# Substitutions in a minibinder against a peptidase M23 domain

The target was a peptidase M23 domain-containing protein from Microbacteriaceae.

Target sequence: MGAAAQDATTAWAWPLTPPWRVLRGFEAPKTHYSAGHRGIDMPAQLADAIHSPTSSTVYFAGMVAGRPVLTLQSSDGLLLSFEPVKTTLAKGEPVARGEEVARVASGGHCDQRCVHFGVRREGEYVSPLLFFGGVPRAVLLPLD

Starting minibinder: GGNYVIIRLLDSDPEIKPVPKKKLEEIRKDPYKVLPKDVKVKKVFIEKVKDGKAVVIILKPDN

Every structure and outcome here came from computational prediction, and none was checked by experiment.

## D62E

We began in a binder loop with D62E, which was predicted to be tolerated. Asp62 had only grazed target Ser34 and Ala35. Glutamate, with the same charge and a longer reach, rested against that serine, but the closer fit brought no advantage, and the starting design remained the running best.

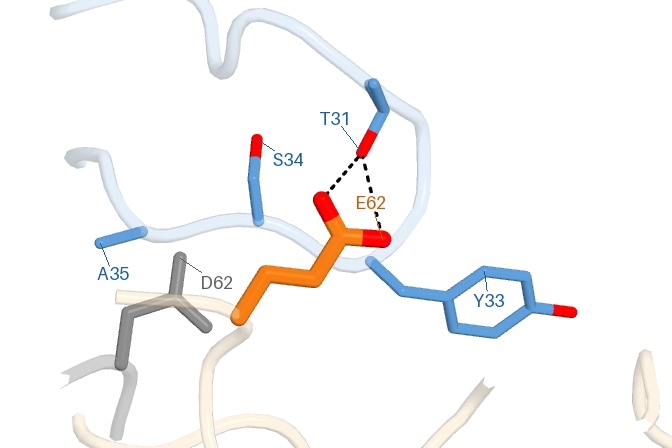
D62E near target Ser34 and Ala35, with the old side chain gray, the new one orange and target residues blue. The close-ups each come from a single predicted structure, whose polar contacts are dashed; some don't hold up in repeat predictions, and the text doesn't count them.

## D11Q and E15K

The next mutant paired D11Q in a loop with E15K in the second strand, and predicted affinity decreased. Binder Asp11 had formed a salt bridge with target Arg38, and binder Glu15 had hydrogen-bonded to target His32 and Tyr33. The mutant could not be placed reliably. Losing either acid might have mattered, and both were retained.

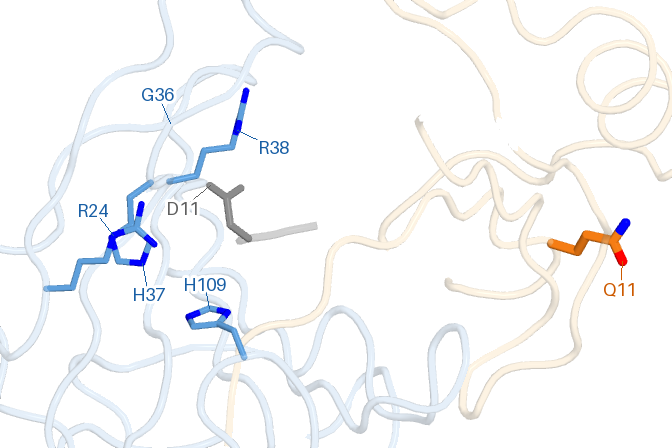
D11Q laid onto the earlier design's pose, near target Gly36, His37 and Arg38.

## E47R and V49S

Combining E47R in the third strand with V49S in the following loop was computed to be unfavorable. Binder Glu47 had hydrogen-bonded to the backbone of target Ala65, while binder Val49 lay against target Phe60. No dependable pose emerged, so reversed charge and lost hydrophobic packing both remained possible causes. The pair was dropped.

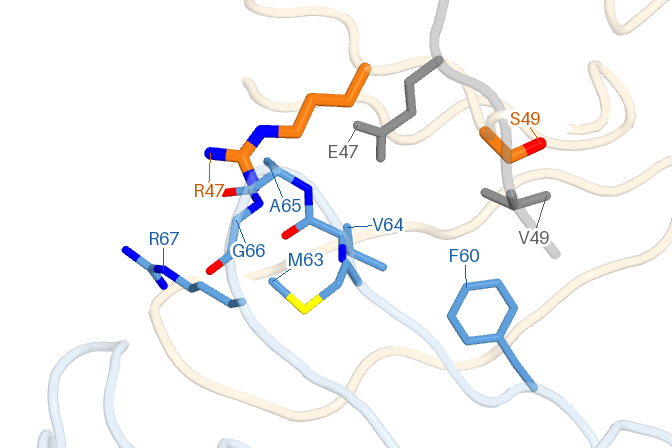
E47R and V49S laid onto the earlier design's pose, near target Phe60, Ala65 and Arg67.

## V39M

The loop substitution V39M left predicted affinity about the same. Valine and methionine both leaned on target Tyr33, although binder Leu35 lost its contact with that ring in the mutant. Either hydrophobic side chain seemed to serve, and valine stayed.

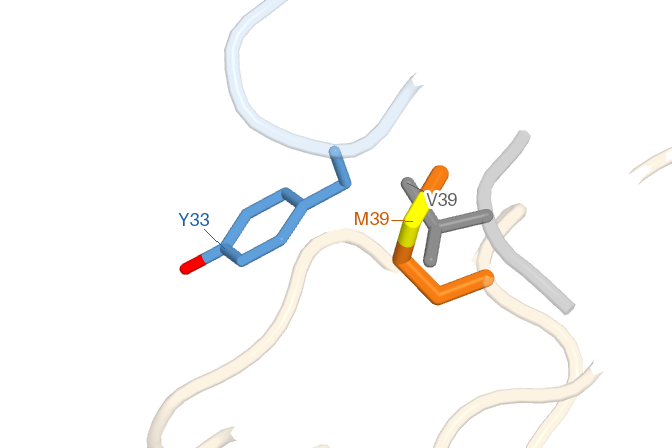
V39M beside target Tyr33.

## L59M

In the fourth strand, L59M was predicted to be neutral. Methionine took over leucine's packing against target Tyr33, while binder Ile7 lost touch with the ring. A flexible side chain of similar size apparently fitted just as well, and the running best did not change.

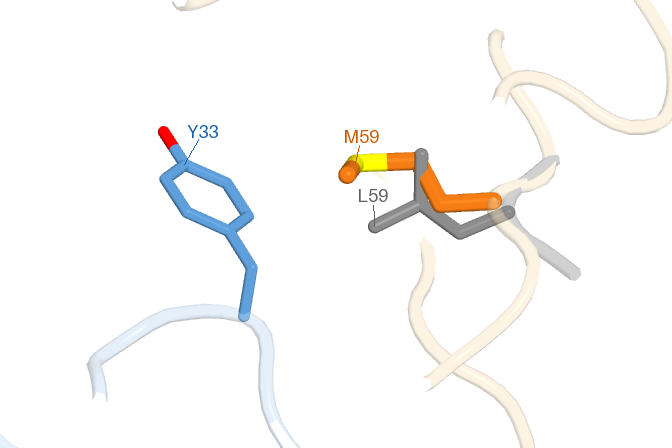
L59M beside target Tyr33.

## I6T

The I6T mutant, altered in the first strand, was expected to be a weaker binder. Ile6 had nestled against target Phe60 and Val64, and with threonine there was no trustworthy pose. A smaller side chain bearing a hydroxyl was probably a poor match for this nonpolar patch, and isoleucine was kept.

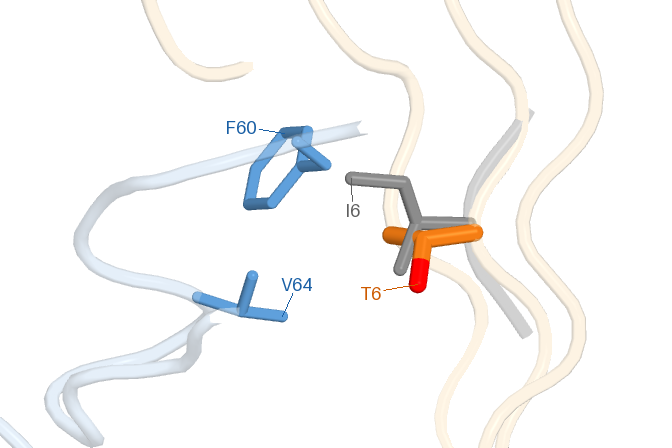
I6T laid onto the earlier design's pose, beside target Phe60 and Val64.

## I16T

For I16T, in the second strand, the predicted effect was negative. Ile16 had packed against target Tyr59 and Phe60, with its backbone hydrogen-bonded to that tyrosine. The mutant's placement was uncertain, but threonine would presumably have offered the rings less hydrophobic surface. It was set aside.

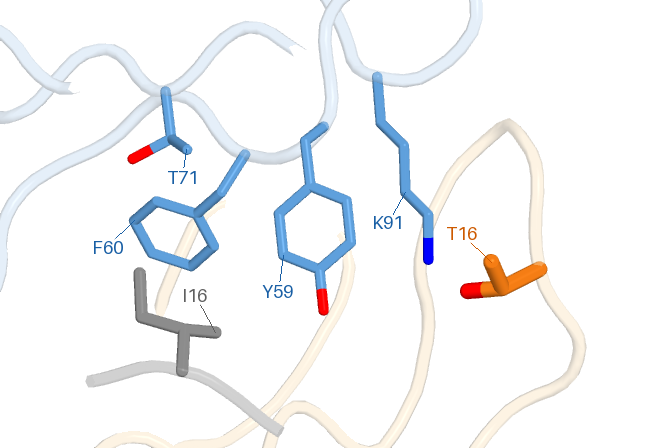
I16T laid onto the earlier design's pose, beside target Tyr59 and Phe60.

## L9F

With L9F, in the loop after the first strand, predicted affinity increased, and this mutant became the running best. Phenylalanine met the same target residues as leucine, Tyr33 and Arg38. Its flat ring may have suited them better, since aromatic faces pair well with other rings and with arginine's charged group. Nearby, binder Arg8 gained packing against target Arg67, and binder Ile7 lost contact with target Tyr33.

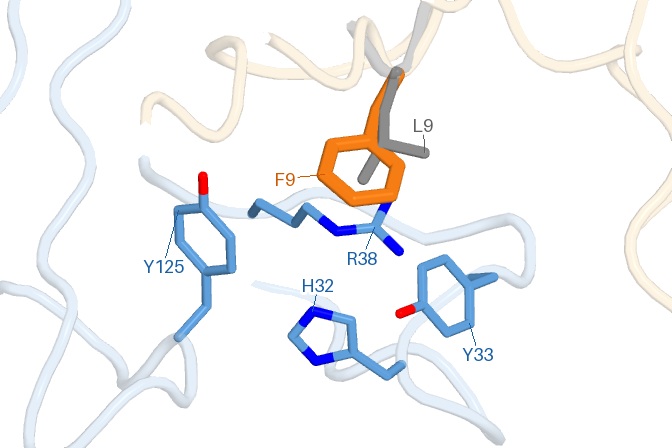
L9F among target His32, Tyr33, Arg38 and Tyr125.

## L10E and S12G

In the same loop, L10E and S12G together were predicted to be advantageous, and both were carried forward. Binder Leu10 had only brushed target Arg67 in the running best, whereas Glu10 made a backbone hydrogen bond to it and brought a complementary charge nearby. Glycine gave up the packing of binder Ser12 against target Arg38.

Between the two substitutions, binder Asp11 settled against target His37 and Arg38 and hydrogen-bonded to the histidine's backbone. Glycine's conformational freedom may have let the loop sit closer, but neither substitution was tested alone.

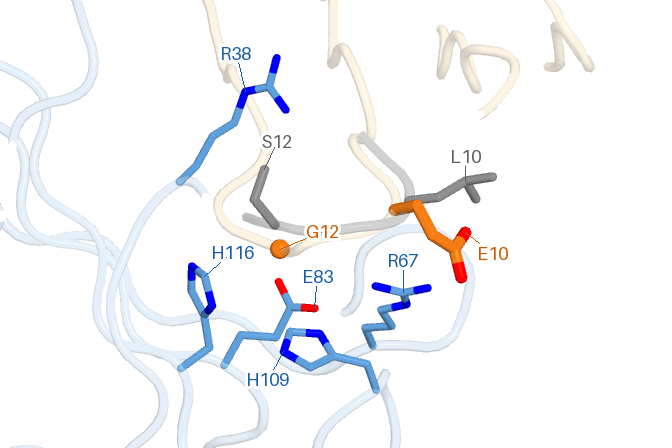
S12G and L10E near target Arg38, Arg67 and His116.

## N63F

At the binder's C-terminus, N63F was predicted to be damaging. Asn63 had lightly touched target Tyr33, Ser34 and Ala35, whereas phenylalanine found no lasting partner. The substitution may simply have left a hydrophobic ring exposed, and it was discarded.

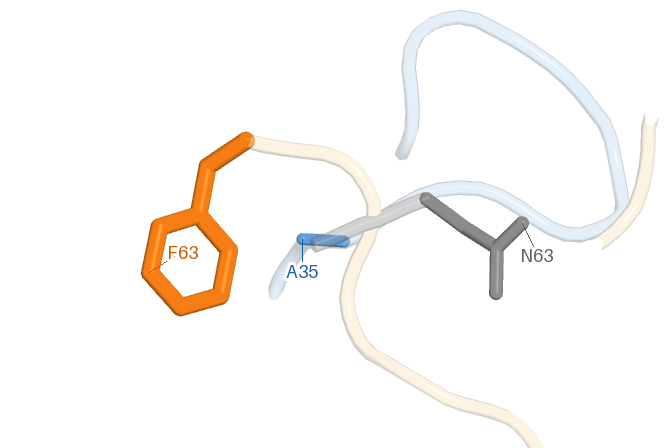
N63F near target Ala35, with the old binder laid onto the new pose.

## K60E

The charge reversal K60E, in the binder's tail, was computed to be favorable and joined the running best. Neither lysine nor glutamate held a steady contact with the target, so the contacts did not explain this result. A longer-range electrostatic effect was one possibility.

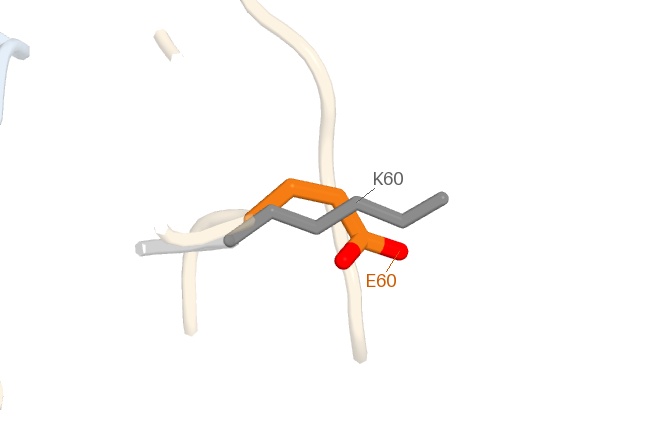
K60E, with no target residue close enough to be drawn.

## K17L

Predicted affinity fell with K17L, in the second strand. Binder Lys17 had merely skimmed target Tyr59, and leucine made no persistent contact. So small a difference at the interface offered little explanation. Lysine stayed.

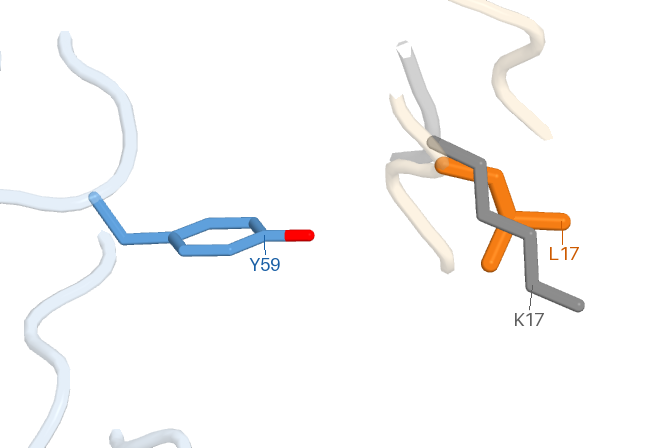
K17L near target Tyr59.

## L59W

Back in the fourth strand, the L59W mutant was expected to be a much weaker binder and was not kept. Leucine had rested on target Tyr33, and tryptophan extended to target Ser34 and Arg38 as well. Meanwhile, binder Phe9 lost its packing against target Arg38 and Tyr125. Since methionine had been tolerated here, the likely problem was bulk, with the large ring gaining its contacts at another residue's expense.

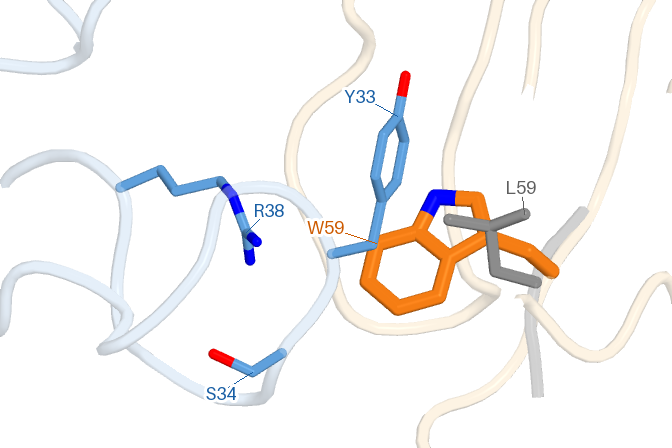
L59W beside target Tyr33, Ser34 and Arg38.

## G12T and D13M

For the loop pair G12T and D13M, the predicted effect was strongly negative. Binder Asp13 had made a hydrogen bond to target Ser81, a salt bridge with target Arg120 and a backbone hydrogen bond to target Tyr125. Methionine packed into the same area but made none of these bonds. Binder Thr12 pressed against target Arg38 and bonded to its backbone, where glycine had made only glancing contact.

Extra packing apparently could not replace the aspartate's polar interactions, although threonine might also have strained the loop. Neither substitution was retained.

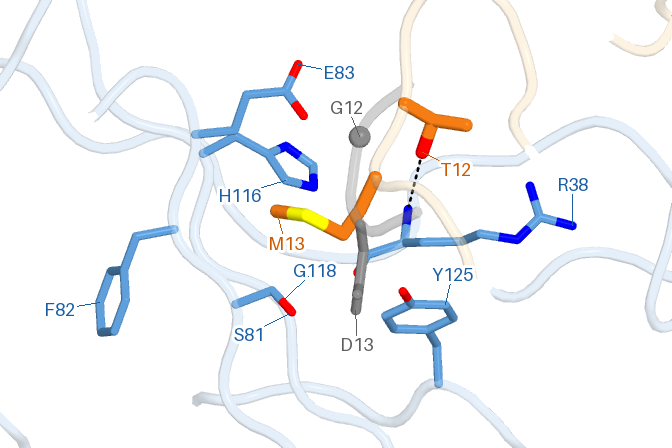
D13M and G12T among target Arg38, Ser81, His116 and Tyr125.

## E15D and P61D

A mutant carrying E15D in the second strand and P61D in the tail was expected to be a stronger binder, and it became the running best. Binder Asp15 preserved glutamate's hydrogen bond to target His32 and added a salt bridge with target Arg120. Binder Asp11 and Asp13 also gained hydrogen bonds to the backbones of target Arg38 and Val119, respectively.

Binder Asp61, like the proline before it, hardly reached target Ala35. The contacts pointed toward the shorter acid at position 15, but the tail's added charge could also have contributed.

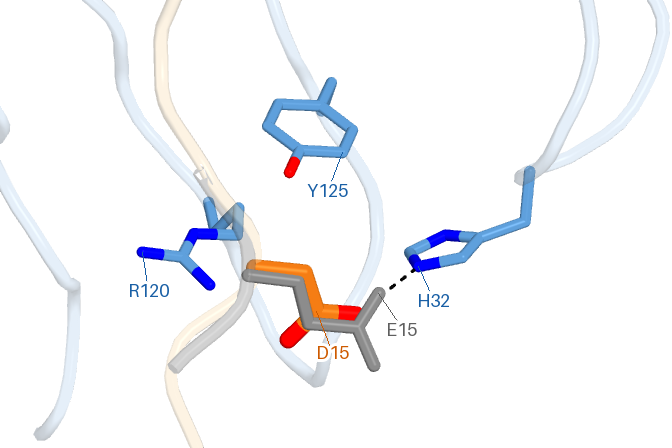
E15D near target His32, Arg120 and Tyr125.

## I6V and I7M

Together, I6V and I7M in the first strand were computed to be highly unfavorable, and both were rejected. Binder Val6 still reached target Val64 but no longer target Phe60, and binder Met7 kept little of isoleucine's contact with target Tyr33. Binder Glu10 also lost a salt bridge with target Arg67. As with I6T, shortening position 6 was a plausible cause, though it was not isolated here.

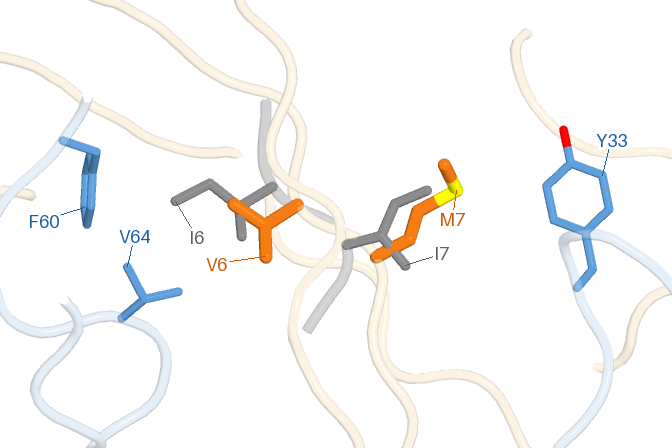
I6V and I7M beside target Tyr33, Phe60 and Val64.

## E47R

On its own, E47R decreased predicted affinity. The hydrogen bond from binder Glu47 to the backbone of target Ala65 disappeared, and arginine found no stable replacement. The site seemed to need a hydrogen-bond acceptor, which may also have been part of the trouble in the earlier pairing with V49S. Glutamate remained.

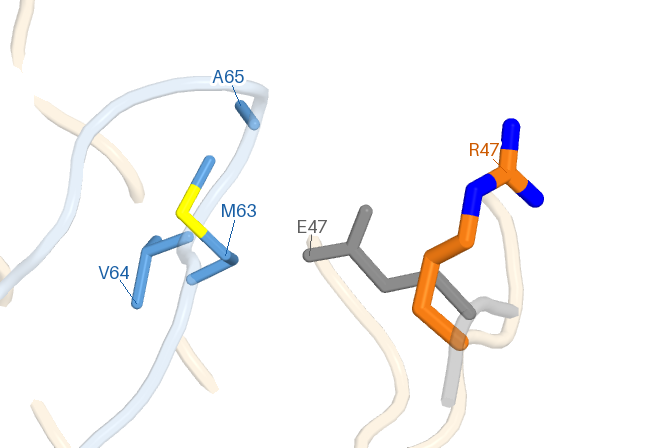
E47R near target Met63, Val64 and Ala65.

## I16F

In the second strand, I16F was predicted to be severely damaging. Phenylalanine still lay against target Tyr59 and Phe60 and also reached target Val64, but the backbone hydrogen bond to the tyrosine was gone. Binder Ile6 lost target Phe60 as well. The ring probably crowded a site that isoleucine already filled, and it was not adopted.

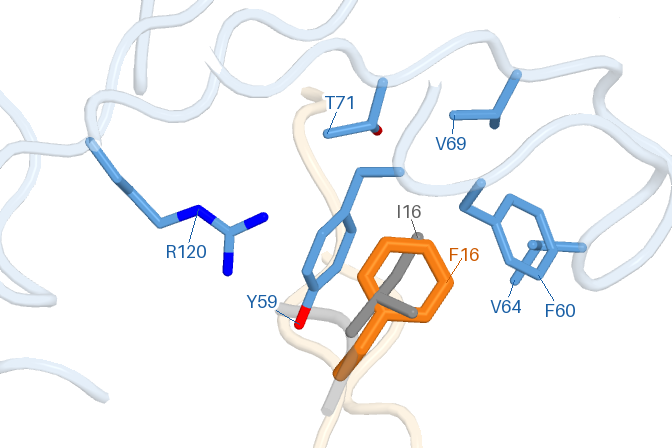
I16F among target Tyr59, Phe60 and Val64.

## I16E

With I16E, predicted affinity dropped sharply, leaving the running best unchanged. No reliable pose was found, but a charged carboxylate was presumably ill suited to replace isoleucine against target Tyr59 and Phe60. Taken with threonine and phenylalanine, this suggested that position 16 depended on both hydrophobicity and shape.

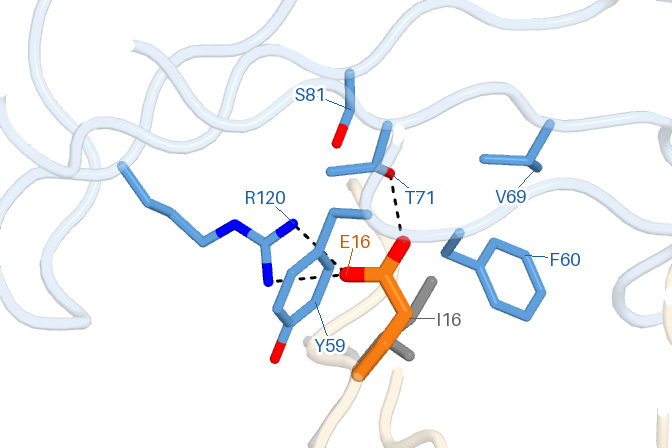
I16E laid onto the earlier design's pose, near target Tyr59, Phe60 and Val69.

## The design with L9F, L10E, S12G, E15D, K60E and P61D

The best design overall carried these substitutions. Its interface was modelled with confidence, and it was expected to be a far stronger binder than the starting design.

Final minibinder: GGNYVIIRFEDGDPDIKPVPKKKLEEIRKDPYKVLPKDVKVKKVFIEKVKDGKAVVIILEDDN

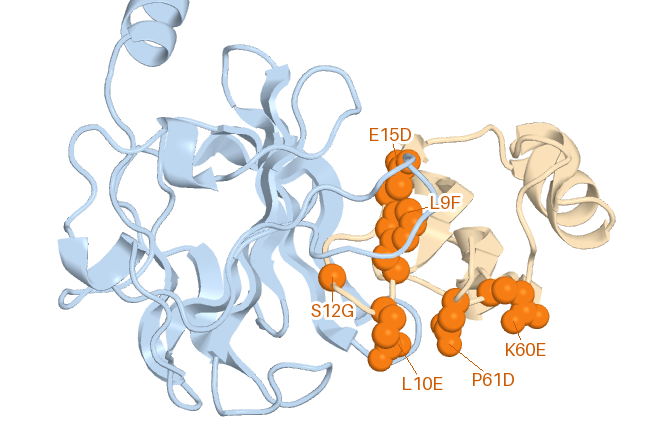
The whole final complex, with the target pale blue, the binder pale orange and side chains that differ from the start as orange spheres.

## What the predictions favored

The predictions favored an acidic loop and adjoining strand facing the target's arginines. Binder Glu10 paired with target Arg67, binder Asp11 with target Arg38, and binder Asp13 and Asp15 with target Arg120. The preferred loop also had an aromatic ring at position 9 and glycine at 12, although positions 10 to 13 and 15 were only ever changed in double mutants. Elsewhere, binder Glu47 supplied an acceptor for the target's backbone, and a more acidic tail accompanied gains without new contacts of its own.

Hydrophobic side chains of moderate size carried much of the rest. Isoleucine was favored at binder positions 6 and 16, against the patch formed by target Tyr59, Phe60 and Val64. The binder's rim around target Tyr33 was more forgiving and accepted methionine at 39 or 59.

The predictions argued against smaller or polar residues at binder positions 6 and 16, bulky rings at 16, 59 or the C-terminus, and mutants that removed the interface acids. Added packing was a poor trade when it cost a hydrogen-bond network or displaced a residue that already fitted.